Side-chain requirements of a minibinder against a 2Fe-2S ferredoxin

The target is a 2Fe-2S ferredoxin from Myxococcota, with the sequence: MAIVRFKGYGETEVPVGSSILQAAQKIDAPEGYACGGVCACSTCHVYVTKGAELLRGQEEDEEDILDKAFDVRHNSRLGCQSTIEKDGEIEVEITRESLEAFENEHPEHRGKYTKRPVPNAESR

The starting design is an 88-residue minibinder, with the sequence: NNMSFEEAVEKAIPIVKEKARDLVNLDEYESVIYLEPERKRAWVEFIGNRIQINFRQKGDRLRAYLSLPRYGRFEFIFRVNGEFLELQ

Computed backbone of the complex, before any changes:
């Protein structure tokens, strides 16, 4: 079992073999998946801020898609291709690109998600 | 006489910055460079903004993808020795 924490949206425990996208869907975190998770688009783009070594390594098709994504960082992954291979803790930030894709796919959820759910600390 | 991936990236970075100068002066930002030479990947992340240069060597070309928030994405093509070829 691995713990996957989505910054601003919560955390869940999933078995090894699960993808980061599957973990997001388990807790309704707003990670996009316009291509259905088949590595044909970058809408599941996330930053892996902790535990990247617990994930399957990037392959050439993921690298090809990420080259054309927006706001790519050294810790960028496609959530659908980021299969968990080891137990531990993984921290993930959903990208702006991915959130916008999710909201376009689910317009009934537009504006219901925040990038930082700890707004109580900021709003004080 | 063969230039390493790291040396080619180091040669390419100032060329990308020069080519972008009409849009943004990238020398004004602090940056961090991440290198994965075994995978022939590199990233230059400019601090405090959404600007990046992402390098990938594939075949006989070194490609640099520059992302500028208001201007979009640009692809620079280099030879593997860091020599600039074209902007797409």

The site on the target comprises a largely acidic helical stretch (E60, E63, D64, D67 and K68), the loop from A69 to H74, and the flanking residues Q58 and R96. The binder meets it with a series of strands and their connecting loops. All structures and outcomes described here are computed predictions, and no binding was measured. Each variant is compared with its parent, the best design up to that point.

The predicted interface of W43F is likely worse than that of the parent. On the binder's second strand, W43 rests against target R73 and H74, whereas the phenylalanine variant cannot be placed reliably. The smaller ring may cover too little of this loop, and tryptophan stays.

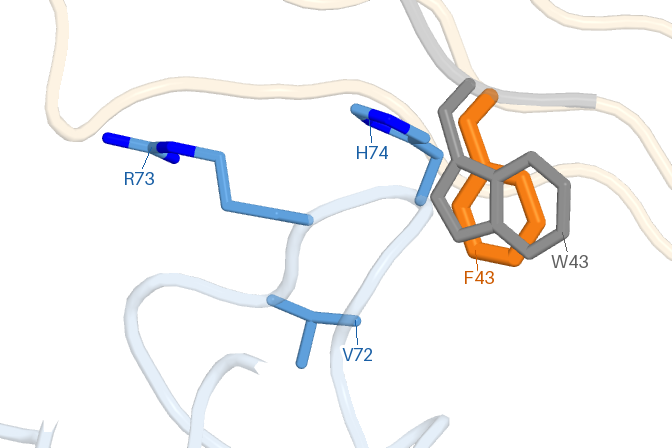
W43F beside target V72, R73 and H74, with the old side chain in gray, the new one in orange and target residues in blue. In every panel, a dashed line is a polar contact in that particular model; the text counts only contacts that most of the models share.

The R50G variant is predicted to bind worse, probably. Binder R50 lies in a loop and forms a salt bridge with target D71. Glycine removes the side chain and makes the backbone more flexible, either of which could explain why no dependable binding mode emerges. The parent is unchanged.

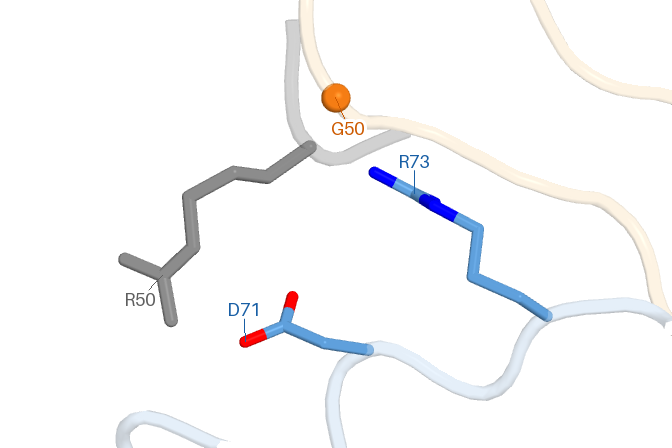
R50G laid onto the parent's pose, with target D71 and R73.

It seems from the prediction that the Y34F/R50E variant binds more strongly than the parent. On the first strand, F34 lies against target H74 just as tyrosine does. E50 touches target F70, D71 and R96 and forms a salt bridge with the last, while binder N54 loses contact with target V72. The new charge pair may outweigh the cost of bringing a carboxylate near target D71, although this variant cannot separate the two mutations. Both are carried forward.

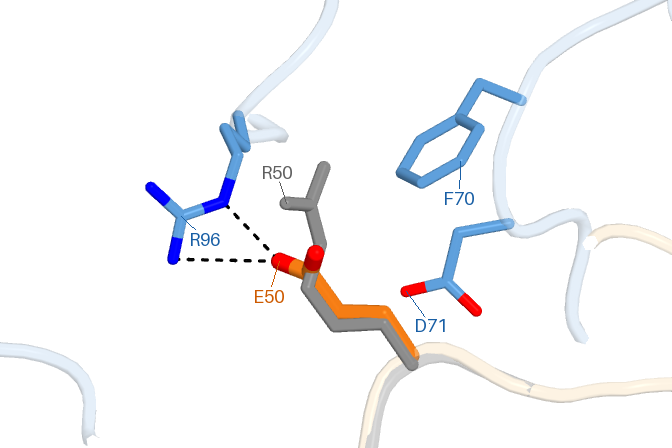
R50E with target F70, D71 and R96, the old binder laid onto the new pose.

For R39K/E50G, the modelled interface is likely far worse than the parent's. Binder R39, in a loop, hydrogen-bonds to target Q58 and pairs with target E63, while E50 holds target R96. The variant has no convincing placement and is dropped. The result agrees with the earlier glycine at position 50, but the shorter reach of lysine may also contribute.

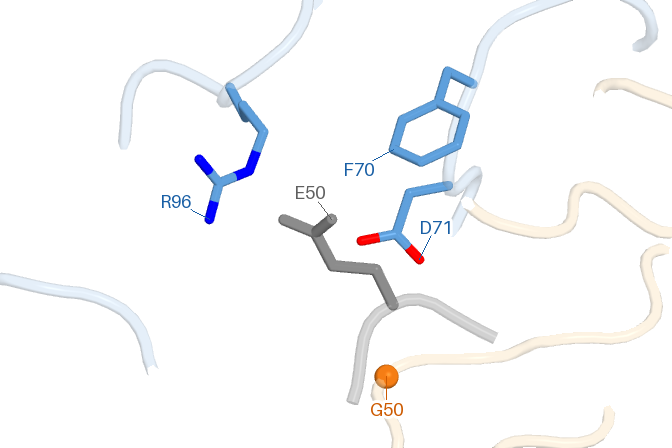
E50G laid onto the parent's pose, with target F70, D71 and R96.

The N49R variant is expected to bind about as well as the parent. Binder N49 only grazes target R73, and arginine finds no lasting partner from this loop. Elsewhere, binder Q52 gains a hydrogen bond to target D71, while binder E50 and R73 each give up some contact. These changes may offset one another, and the mutation is not kept.

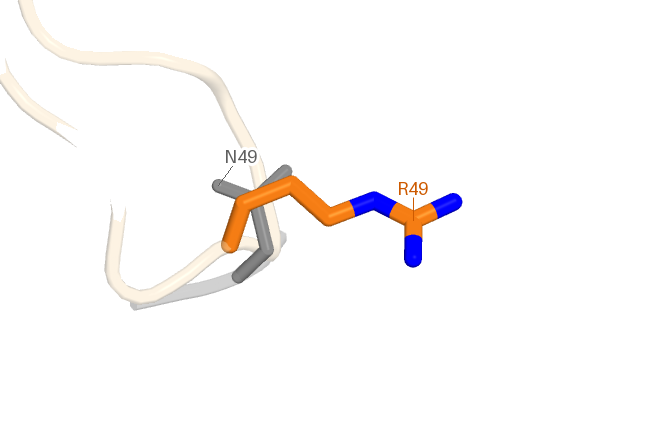
N49R, with no target residue near enough to be drawn.

The F34S/E45D variant appears, as modelled, to bind less strongly than the parent and is set aside. On the second strand, binder E45 hydrogen-bonds to both the side chain and the backbone of target H74. The shorter aspartate instead pairs with target R73 and lies near the like-charged target D71, while S34 makes no steady contact. The binder shifts, and its R39 loses both partners. Releasing target H74 is a plausible cause, to which both mutations contribute.

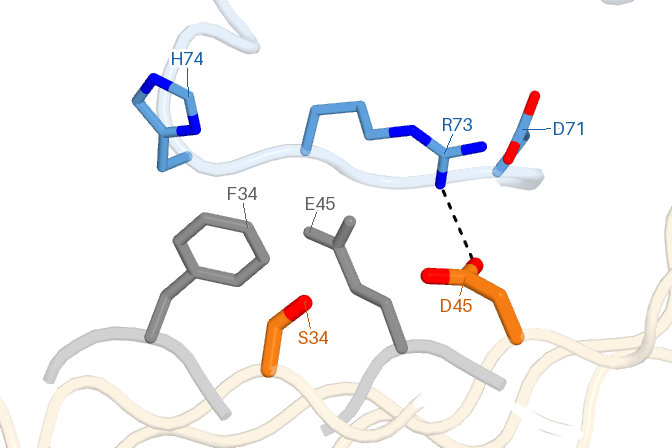
E45D and F34S with target D71, R73 and H74.

The computed interface of W43F/R73W is likely poorer than that of the parent. Binder W43 spans target V72, R73 and H74, of which phenylalanine reaches only R73. On the fifth strand, replacing the binder's own R73 with tryptophan preserves contact with target K68 but removes a hydrogen bond to its backbone. The binder moves, gaining hydrogen bonds through Q52 and N54 but losing the salt bridges of R39 and R41. Neither mutation is retained.

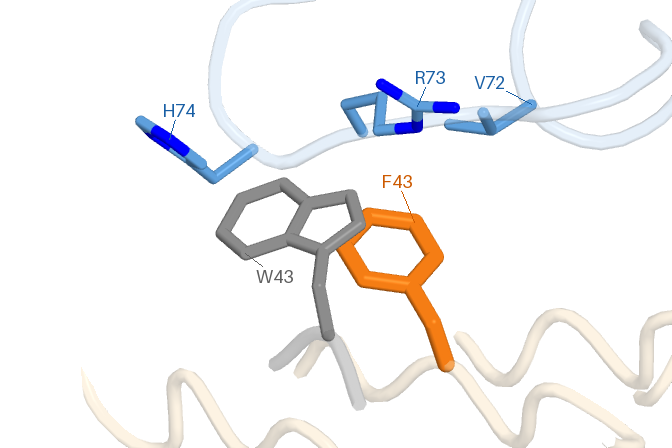
W43F with target V72, R73 and H74.

The R70E variant probably matches the parent in predicted binding. Neither residue at this binder loop position holds a steady contact with the target, which may be why a charge reversal is tolerated. Minor contact losses at binder E50 and R73 have no evident cost, and the parent stands.

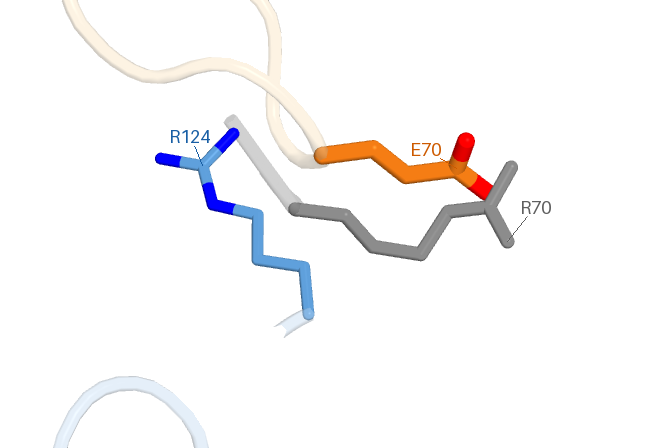
R70E with target R124.

It seems that E50P binds far less strongly than the parent in the prediction. Proline cannot reproduce the salt bridge from binder E50 to target R96, and it restricts the loop backbone. No credible complex results, and the variant is discarded. Since glycine also fares badly, this position appears to favor a long, charged side chain on a conventional backbone.

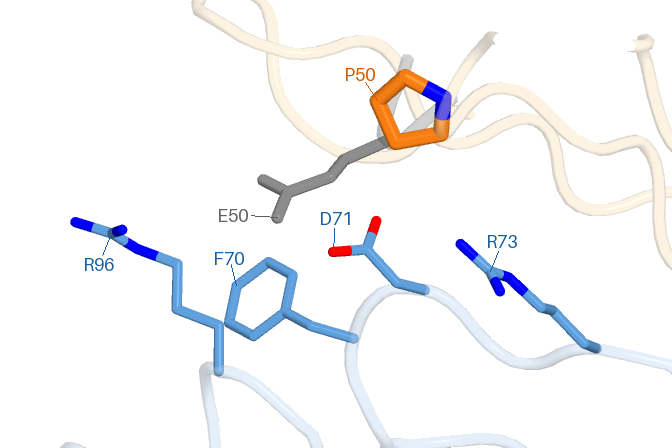
E50P with target F70, D71, R73 and R96.

The predicted interface of Q52S is likely far better than that of the parent. On the third strand, glutamine simply leans on target D71 and V72, whereas serine hydrogen-bonds to D71 and to the backbone of V72. Nearby, the backbone of binder N49 bonds to target R73, binder N54 regains target V72, and binder S67 bonds to the backbone of target D71. Binder E50 also moves clear of that aspartate's charge, though binder R73 loses its bond to target K68. The small hydroxyl side chain may let the target loop settle closer to the strands. This variant becomes the parent.

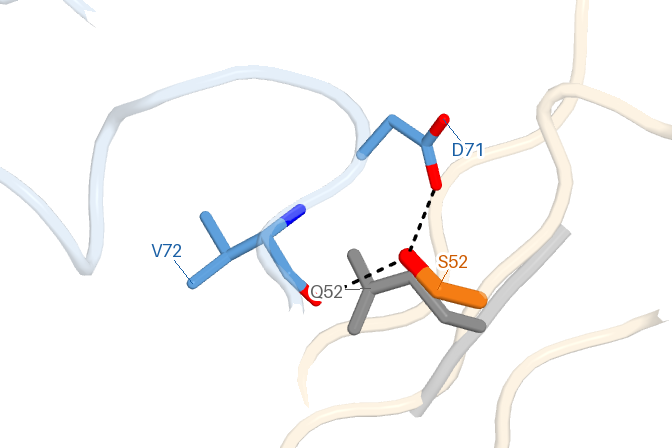
Q52S with target D71 and V72.

The S52D variant probably binds worse, according to the model. Aspartate keeps the hydrogen bond to the backbone of target V72, but replaces the bond to target D71 with a close approach of two negative charges. Binder W43 and E45 also lose part of their hold on the target loop. Repulsion is a reasonable explanation, and serine is kept.

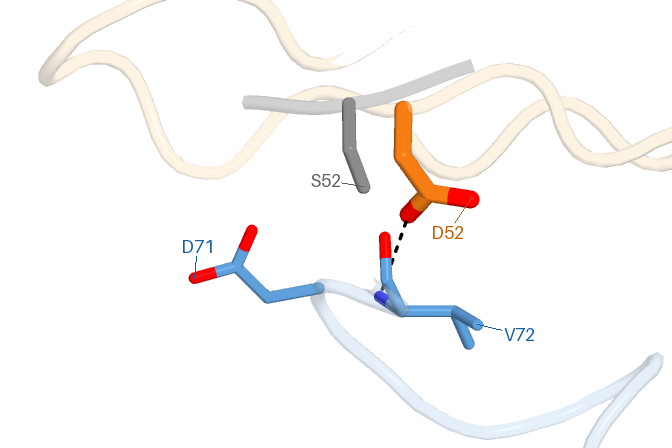
S52D with target D71 and V72.

Predicted binding appears far weaker for E45I than for the parent. Isoleucine is branched and nonpolar, so it can make neither of the hydrogen bonds from binder E45 to target H74, and the variant finds no reliable position on the target. Together with the earlier aspartate variant, this suggests that both the reach and the polarity of glutamate matter. E45 remains.

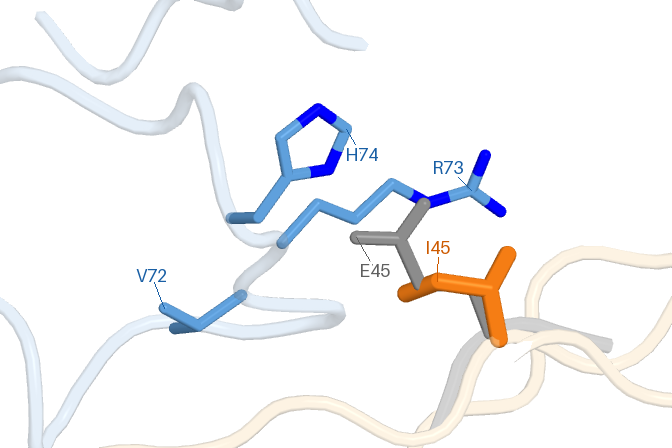
E45I laid onto the parent's pose, with target V72, R73 and H74.

The modelled interface of F34Y is likely equal to that of the parent. Either ring lies against target H74, so the hydroxyl seems to matter little, and F34 is retained. This reversion points to R50E as the source of the earlier joint gain, although it is tested here in a binder that also carries S52.

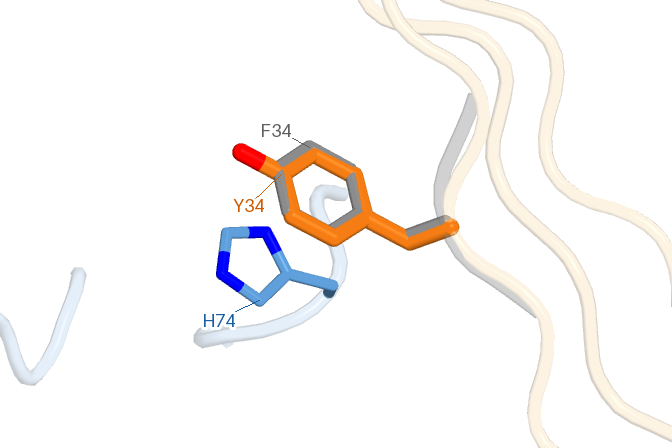
F34Y with target H74.

The E45R/R56P variant is expected to bind worse than the parent. R45 abandons target H74 and brings a positive charge next to target R73. On the third strand, binder R56 forms salt bridges with target E63, D64 and D67, whereas proline only touches D67 and generally suits a strand poorly. New salt bridges from binder R41 and K58 apparently fail to compensate. The loss cannot be assigned to either mutation alone, and both are dropped.

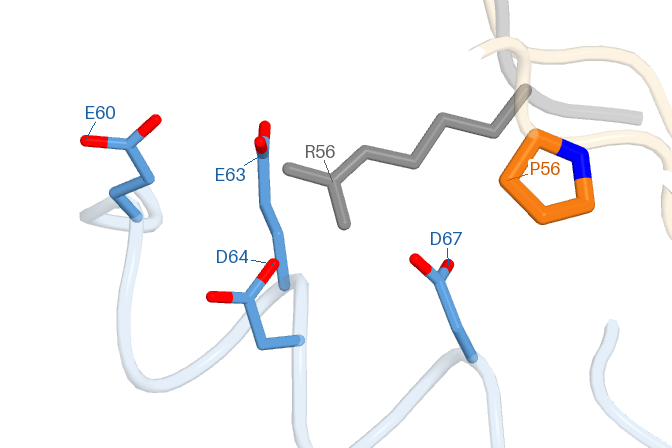
R56P with target E60, E63, D64 and D67.

As computed, the R73M variant seems to bind about as strongly as the parent. Binder R73 now hydrogen-bonds to the backbone of target D67 and A69 and lies along target K68 and F70. Methionine keeps only the contact with K68. The contacts do not explain why this costs so little, and the parent is kept.

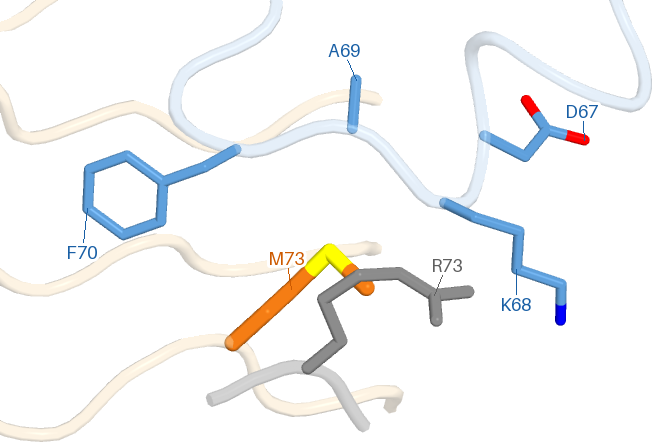
Binder R73M with target D67, K68, A69 and F70.

For N49K, the predicted interface is likely on a par with the parent's. Binder residue 49 bonds to target R73 through its own backbone, which lysine supplies just as asparagine does. The mutation is not carried forward.

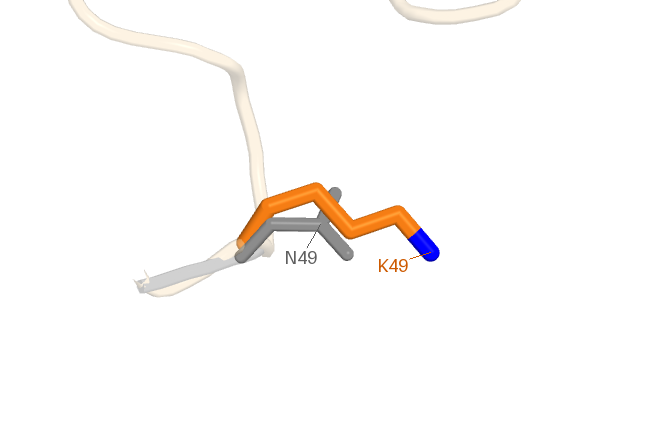
N49K, with no target residue close enough to show.

The N49H variant is predicted to bind about equally well, probably. Histidine preserves the same backbone hydrogen bond to target R73, and the parent again stands. With arginine, lysine and histidine all tolerated, the side chain at this position appears to contribute little.

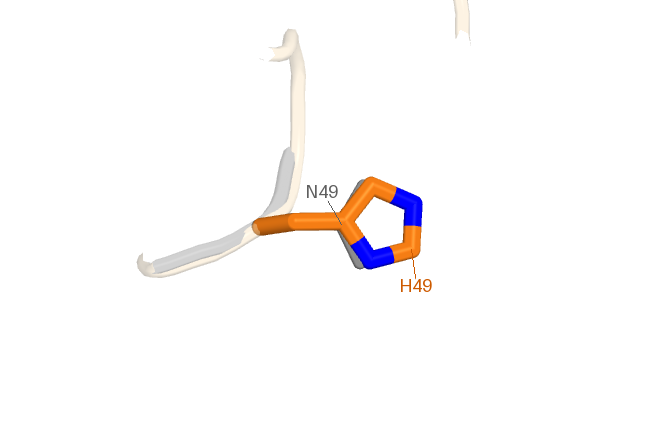
N49H, the old binder laid onto the new pose, with no target residue near enough to be drawn.

The best design overall carries Y34F, R50E and Q52S. It has a confidently modelled interface and is predicted to bind far better than the starting design. Its sequence is: NNMSFEEAVEKAIPIVKEKARDLVNLDEYESVIFLEPERKRAWVEFIGNEISINFRQKGDRLRAYLSLPRYGRFEFIFRVNGEFLELQ

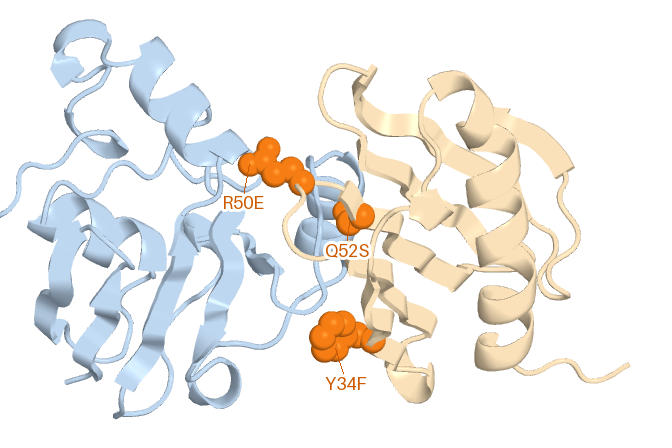
The whole final complex, with the target in pale blue, the binder in pale orange and side chains that differ from the start as orange spheres.

Against this ferredoxin, the predictions favor a binder that fits closely to the target loop from D71 to H74. That fit draws on a small hydrogen-bond donor, serine, at binder position 52, a broad tryptophan ring at 43, and a glutamate at 45 long enough to reach target H74. Glutamate at binder position 50 adds a salt bridge to target R96, and either phenylalanine or tyrosine serves at 34. The target's acidic helix is met by binder R39, R41, R56 and K58, a sensible match of charges, although none of these is tested alone. Binder positions 49 and 70 tolerate the changes tried, and 73 accepts methionine.

The predictions disfavor glycine or proline at binder position 50, the smaller phenylalanine ring at 43, isoleucine at 45, and a negative charge at 52 beside target D71. Shortening or reversing the charge of E45, removing the ring at 34 and placing proline at 56 also look best avoided, though that evidence comes only from paired mutations.